User: How can a nanobody grip a helical surface where exposed aromatic rings, which favor burial, sit among charged side chains that need water or a polar partner? The target is a DUF4911 domain-containing protein.

Target sequence: MKSYEYIISTDKYNIDFINKVVEAYEGLAIIRTLDRKEGLIKLLTNTYFIDDINLLIDKFRKNGIDMKILEERVWKGEL

Starting nanobody: EVQLLESGGGLVQPGGSLRLSCAASGFTFSKYPMSWVRQAPGKGPEWVSGIIGNGGFTYYARSVEGRFTISRDNSKNTLYLQMNSLRAEDTAVYYCAKSDPDSDSDSDGPSYHRGQGTLVTVSS

Expert: It has to cover the rings while accommodating the charges. Initially, binder Pro33 in CDR1 and Ile52, Phe57 and Tyr59 in CDR2 surround target Phe17. Binder Tyr32 lies against target Tyr13, and CDR3 reaches target Lys12 and Asp16. Numbering runs sequentially along each chain, without an antibody scheme. All structures and outcomes here are computed predictions, with nothing measured in a lab.

User: The first candidate has histidine in place of binder Gly56. Which way does affinity shift?

Expert: Neither way; predicted affinity is about the same. Glycine at this CDR2 position only grazes target Asn63, and so does histidine. A hydrogen bond appears between binder Lys31 and target Tyr13 without evident benefit. The starting design remains the current lead.

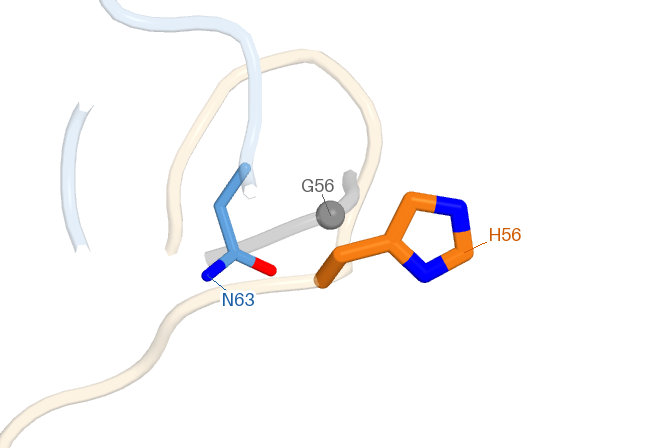
Histidine in place of binder Gly56 near target Asn63, with the old side chain gray, the new one orange and target residues blue. The close-ups each come from a single predicted structure, whose polar contacts are dashed; the text goes by what most predictions agree on, which may be fewer bonds.

User: Does the binder stick better with methionine in place of Ile52 and asparagine in place of Ser111?

Expert: No, predicted binding is worse, and neither is kept. Binder Ile52 rests against target Phe17 and Ile65, while Ser111 in CDR3 skims target Asp16. The candidate cannot be placed reliably on the target, so its contacts are unknown, and either substitution could be responsible.

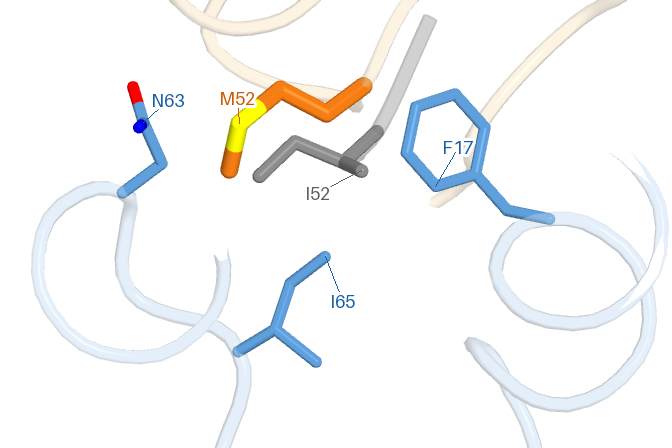
Methionine in place of binder Ile52, with target Phe17, Asn63 and Ile65.

User: Is threonine in place of binder Gly50 worth pursuing?

Expert: No, it is expected to bind worse. This CDR2 glycine sits just within reach of target Phe17. No dependable complex emerges with threonine, but a branched side chain may crowd the space that the target ring needs.

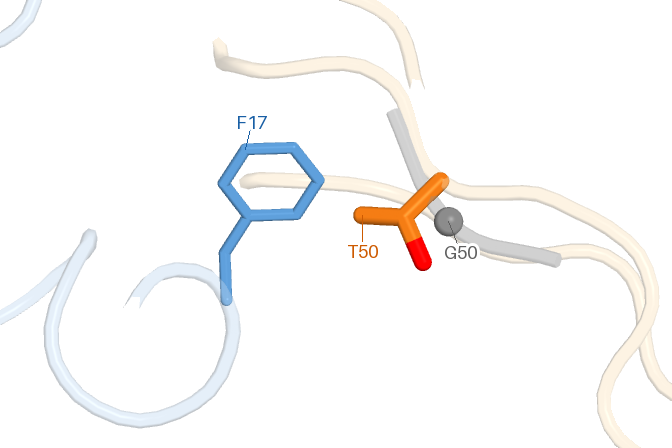
Threonine in place of binder Gly50, beside target Phe17.

User: Might a binder with alanine in place of Gly56 and leucine in place of Pro101 bind more poorly?

Expert: Yes, poorer binding is expected. Binder Gly56 hardly meets the target, whereas Pro101 nestles against target Lys12 and Tyr13. Losing proline could loosen CDR3, though the new arrangement is uncertain and the two effects cannot be separated.

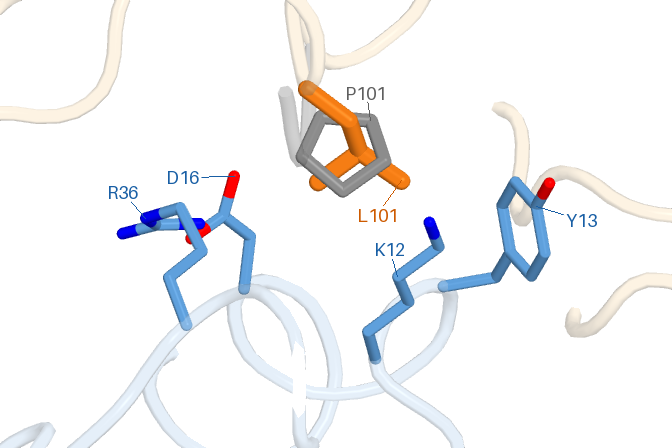
Leucine in place of binder Pro101, with target Lys12, Tyr13, Asp16 and Arg36.

User: Up, down or flat: how does lysine in place of binder Gly50 affect binding?

Expert: Down, by prediction, with no trustworthy binding geometry. Lysine brings length and charge where glycine just brushes target Phe17. Since the quite different threonine also fares worse, lack of room is a plausible common cause.

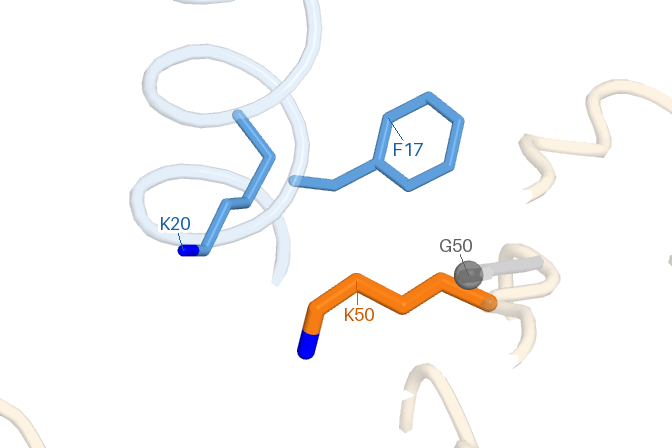
Lysine in place of binder Gly50, with target Phe17 and Lys20.

User: Where does affinity go with glutamine in place of binder Gly53 and aspartate in place of Ser99?

Expert: It is predicted to stay level, so the current lead stands. Binder position 53, previously without a steady contact, gains a hydrogen bond to target Asn14. Binder Asp99 touches target Asp16 as serine does and adds a salt bridge to target Lys20. It also brings two negative charges together, which may cancel the gains.

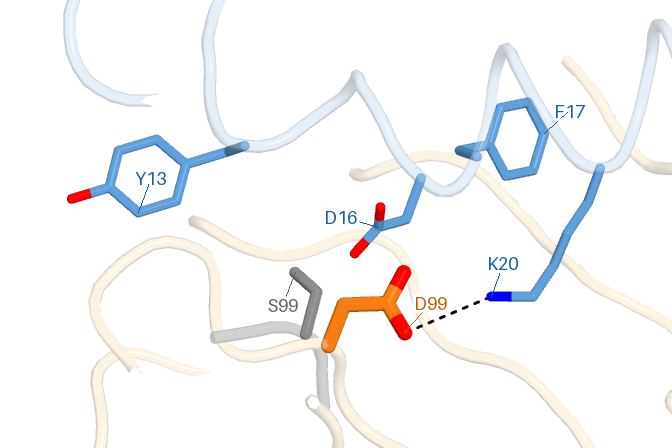
Aspartate in place of binder Ser99, with target Tyr13, Asp16, Phe17 and Lys20.

User: Does leucine in place of binder Pro33 give a better grip?

Expert: No, modelled binding weakens. The proline fits against target Tyr13 and Phe17, and the leucine candidate has no convincing placement. Both residues are nonpolar, so proline's compact shape or its backbone restraint may be what matters.

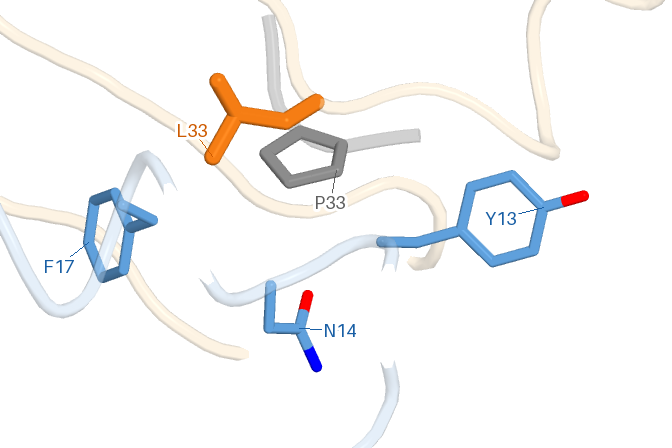
Leucine in place of binder Pro33, with target Tyr13, Asn14 and Phe17.

User: Is a candidate with aspartate in place of Gly50 and valine in place of Ile51 worth following up?

Expert: No, it is predicted to bind worse. Both original binder residues make only glancing contact with target Phe17, and the new contacts are unresolved. The result fits a need for glycine at position 50, although valine may contribute.

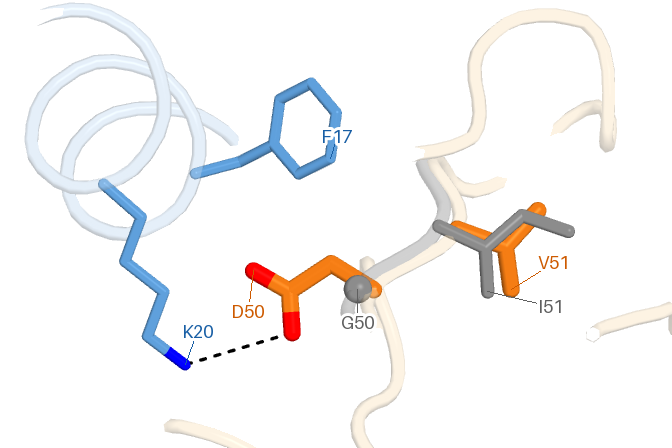
Aspartate and valine in place of binder Gly50 and Ile51, with target Phe17 and Lys20.

User: Would you expect asparagine in place of binder Ile52 to weaken binding?

Expert: No, predicted binding improves, and this becomes the current lead. Isoleucine lies against target Phe17 and Ile65. Asparagine gives up the Ile65 contact, keeps Phe17 and forms a hydrogen bond to the backbone of target Asn63. Its small amide seems suited to a spot where an aromatic ring adjoins accessible backbone.

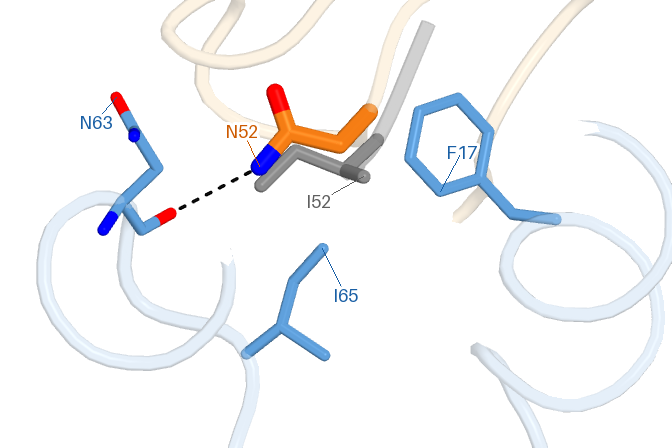
Asparagine in place of binder Ile52, with target Phe17, Asn63 and Ile65.

User: Up, down or flat for phenylalanine in place of binder Tyr32 with aspartate in place of Tyr59?

Expert: Sharply down in the prediction, with no reliable complex. Binder Tyr32 contacts target Tyr13, while Tyr59 covers target Phe17, Lys20 and Val21. Phenylalanine removes only a hydroxyl, but aspartate trades a broad ring for a short, charged group. That makes it the likelier cause, though it is not tested alone.

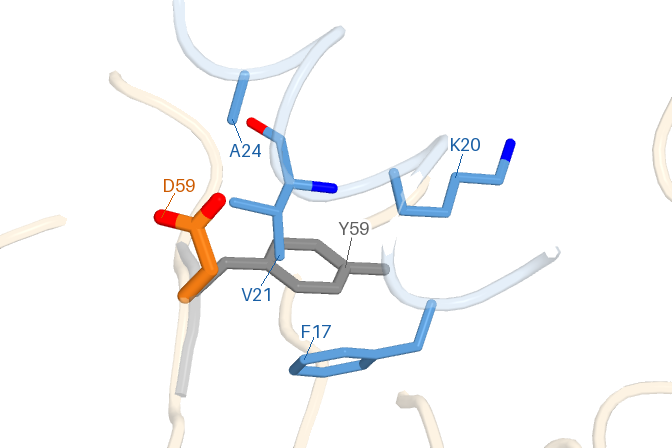
Aspartate in place of binder Tyr59, laid onto the earlier design's pose, with target Phe17, Lys20, Val21 and Ala24.

User: Predict the shift with aspartate in place of both Asn52 and Ser99 in the binder.

Expert: Downward; computed affinity drops greatly. Binder Asn52 hydrogen-bonds to the backbone of target Asn63, and in the current lead Ser99 hydrogen-bonds to target Asp16. The new geometry is unclear, but a charged aspartate side chain cannot donate a hydrogen bond. Since Asp99 is tolerated in an earlier pairing, suspicion leans toward the charge at position 52, beside target Phe17.

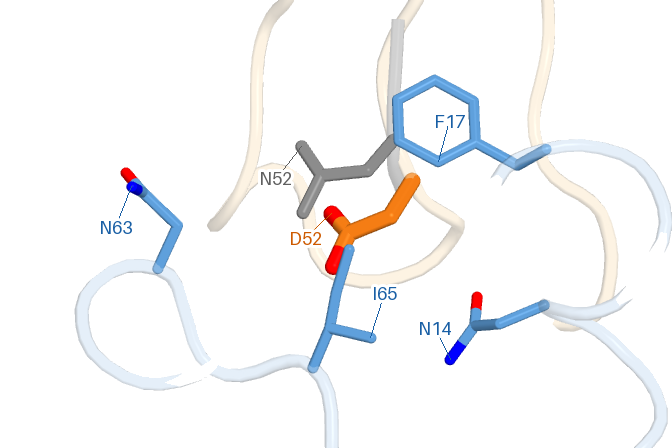
Aspartate in place of binder Asn52, with target Asn14, Phe17, Asn63 and Ile65.

User: Does the binder hold on better with glutamine in place of both Phe57 and Pro101?

Expert: No, predicted binding is far worse. Binder Phe57 spans target Phe17, Val21, Lys59, Phe60 and Asn63, and Pro101 meets target Lys12 and Tyr13. Flexible, polar glutamine may replace either nonpolar surface poorly, but there is no credible structure to show which suffers.

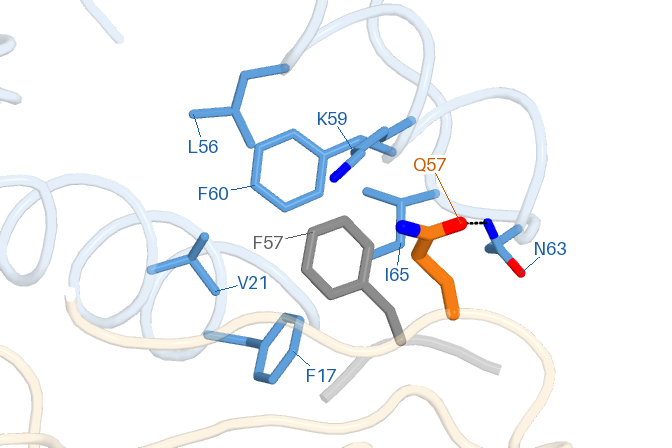
Glutamine in place of binder Phe57, with target Phe17, Val21, Lys59, Phe60 and Asn63.

User: Does tyrosine in place of binder Asp104 merit keeping?

Expert: Yes, it is predicted to bind better and joins Asn52 in the current lead. This CDR3 position exchanges a salt bridge with target Lys37 for contact with target Arg36, whose flat guanidinium group can suit an aromatic neighbor. Binder Tyr112 also settles against target Asp16, hydrogen-bonding to it and to target Lys20, so some benefit may come from the loop resettling.

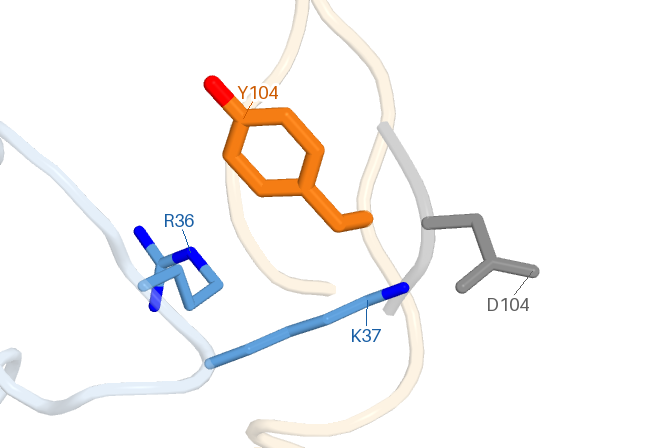
Tyrosine in place of binder Asp104, with target Arg36 and Lys37.

User: Might putting isoleucine back in place of binder Asn52 make binding poorer?

Expert: Yes, much poorer binding is expected. Contact with target Ile65 returns, but the hydrogen bond to the backbone of target Asn63 disappears. Binder Ser99 also stops resting on target Asp16, and binder Tyr112 loses its bond to target Lys20. Asparagine is now favored over isoleucine in two backgrounds, suggesting that its bond outweighs the extra nonpolar contact.

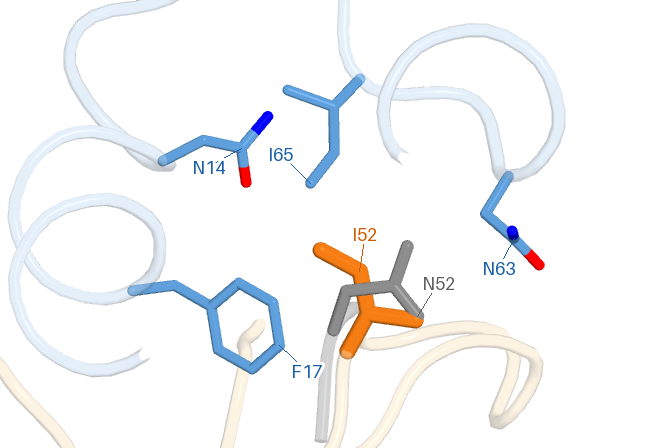
Isoleucine in place of binder Asn52, with target Asn14, Phe17, Asn63 and Ile65.

User: Up, down or flat with methionine in place of binder Phe57 and tyrosine in place of Ser99?

Expert: Up, by a large predicted margin, and both enter the current lead. Binder Met57 keeps target Phe17, Lys59, Phe60 and Asn63 but releases Val21 and Leu56. Binder Tyr99 retains target Asp16 and also reaches Tyr13.

Nearby, binder Pro101 gains contact with target Arg36 and binder Asp102 hydrogen-bonds to target Tyr13, while binder Lys31 leaves that ring and Tyr112 loses its bond to target Lys20. Fuller coverage by CDR3 could explain the gain, but neither substitution is isolated.

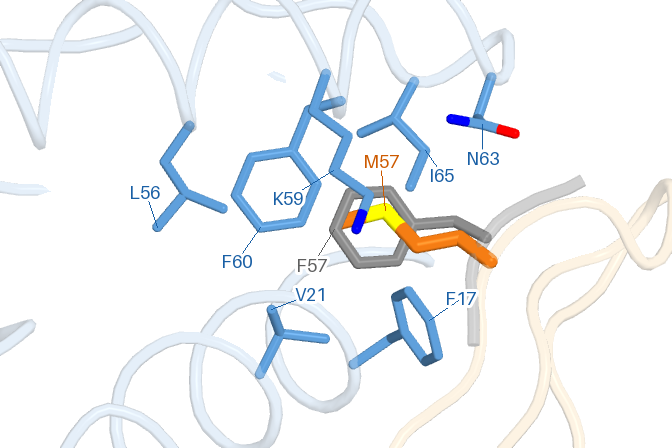
Methionine in place of binder Phe57, with target Phe17, Val21, Leu56, Lys59, Phe60 and Asn63.

User: Which way does affinity move with leucine in place of binder Tyr99 and aspartate in place of Tyr104?

Expert: Steeply downward, as modelled, so both tyrosines stay. Leucine touches target Asp16 but misses Tyr13, and aspartate trades target Arg36 for the old Lys37 salt bridge. Binder Pro101 also loses target Arg36, and binder Asp102 and Tyr112 lose their hydrogen bonds to target Tyr13 and Asp16. New contacts from binder Lys31 and Pro110 apparently do not compensate. The two rings may help organize CDR3.

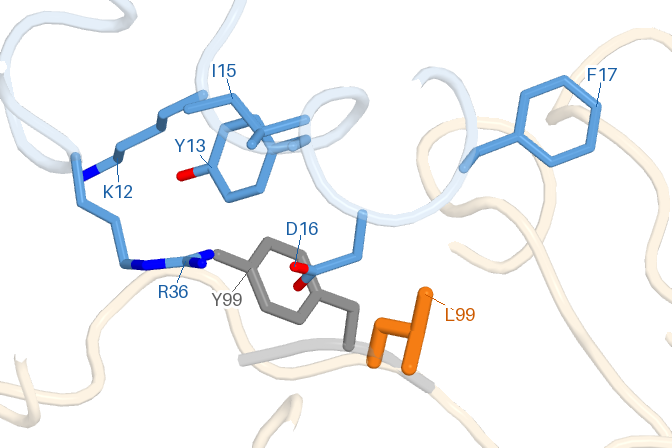
Leucine in place of binder Tyr99, with target Lys12, Tyr13, Asp16, Phe17 and Arg36.

User: Does isoleucine in place of Met57 make the binder stick better?

Expert: No, predicted binding stays roughly where it is, and methionine is retained. Isoleucine meets the same target residues: Phe17, Lys59, Phe60 and Asn63. Binder Asn54 gains contact with target Asn63 as Pro101 loses target Arg36. This patch seems to accept different hydrophobic shapes.

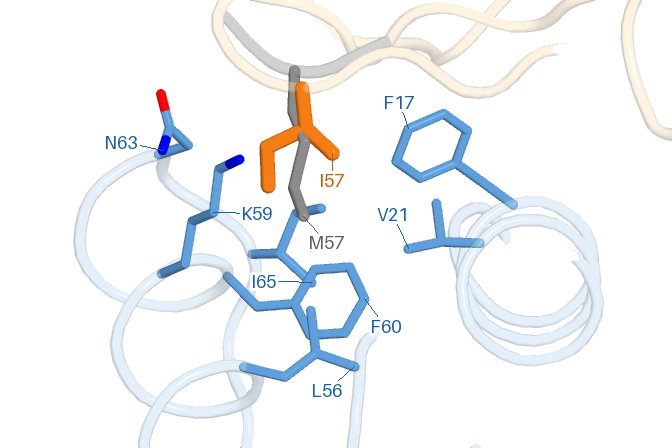
Isoleucine in place of binder Met57, with target Phe17, Lys59, Phe60 and Asn63.

User: Is tyrosine in place of binder Asp102 worth taking further?

Expert: No, its computed binding is worse. Aspartate forms a salt bridge with target Lys12 and a hydrogen bond with target Tyr13. Tyrosine hydrogen-bonds to that lysine and lies against it and target Lys37, but forfeits the charge pairing and the Tyr13 bond, which appear more valuable.

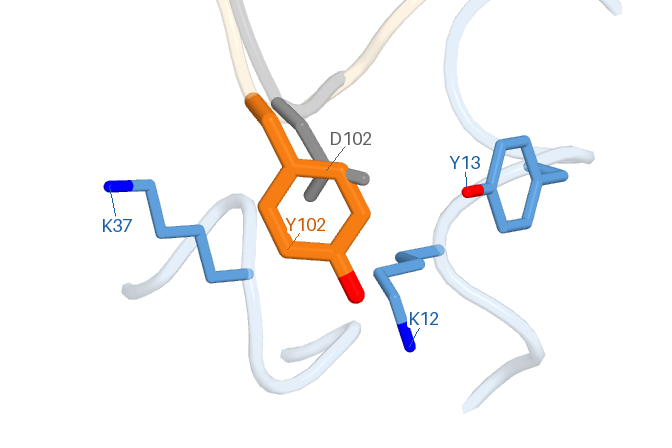
Tyrosine in place of binder Asp102, with target Lys12, Tyr13 and Lys37.

User: Might tryptophan in place of binder Pro33 reduce binding?

Expert: Yes, a large loss is expected. Tryptophan keeps contact with target Phe17, adds Asp16 and hydrogen-bonds to the backbone of Tyr13. However, binder Pro101 loses target Lys12 and Arg36, and binder Tyr112 loses its bond to target Asp16. The bulky ring may displace CDR3, and like leucine it suggests that compact proline fits best.

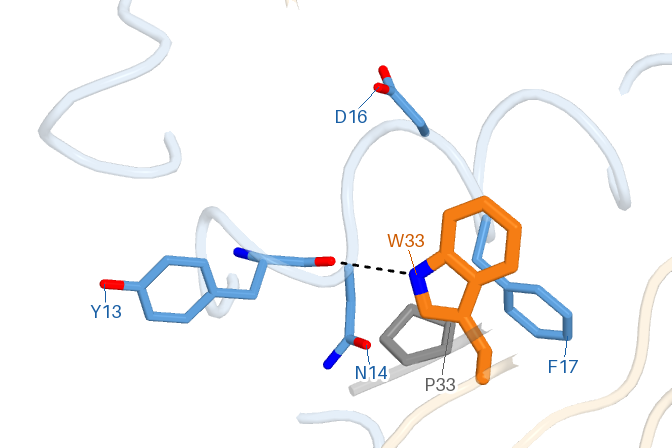
Tryptophan in place of binder Pro33, with target Tyr13, Asn14, Asp16 and Phe17.

User: Which design comes out best overall?

Expert: The one with asparagine in place of Ile52, methionine in place of Phe57, and tyrosine in place of both Ser99 and Asp104. It is predicted to bind far better than the start, with a confidently modelled interface.

Final sequence: EVQLLESGGGLVQPGGSLRLSCAASGFTFSKYPMSWVRQAPGKGPEWVSGINGNGGMTYYARSVEGRFTISRDNSKNTLYLQMNSLRAEDTAVYYCAKYDPDSYSDSDGPSYHRGQGTLVTVSS

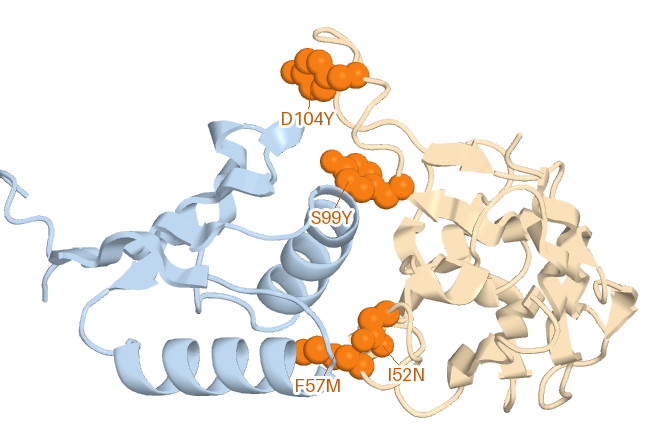
The whole final complex, with the target pale blue, the binder pale orange and side chains that differ from the start as orange spheres.

User: What does this target want from a binder?

Expert: Around target Phe17, the predictions favor a compact proline at binder position 33, a hydrophobic side chain such as methionine or isoleucine at 57, and a retained tyrosine at 59. At binder position 52 they favor asparagine, which touches that ring while bonding to the backbone of target Asn63.

In CDR3, they favor tyrosine at 104 against target Arg36 and aspartate at 102 paired with target Lys12. Binder Tyr99 and Pro101 cover target Tyr13, though their support comes only from paired substitutions, and binder Tyr112 supplies a hydrogen bond to target Asp16.

On the binder, the predictions argue against adding a side chain at Gly50, enlarging Pro33 or giving up the charge of Asp102. Less certainly, they disfavor aspartate at 52 or 59 and glutamine at 57. Extra contacts seem to help only when the neighboring interactions that matter survive.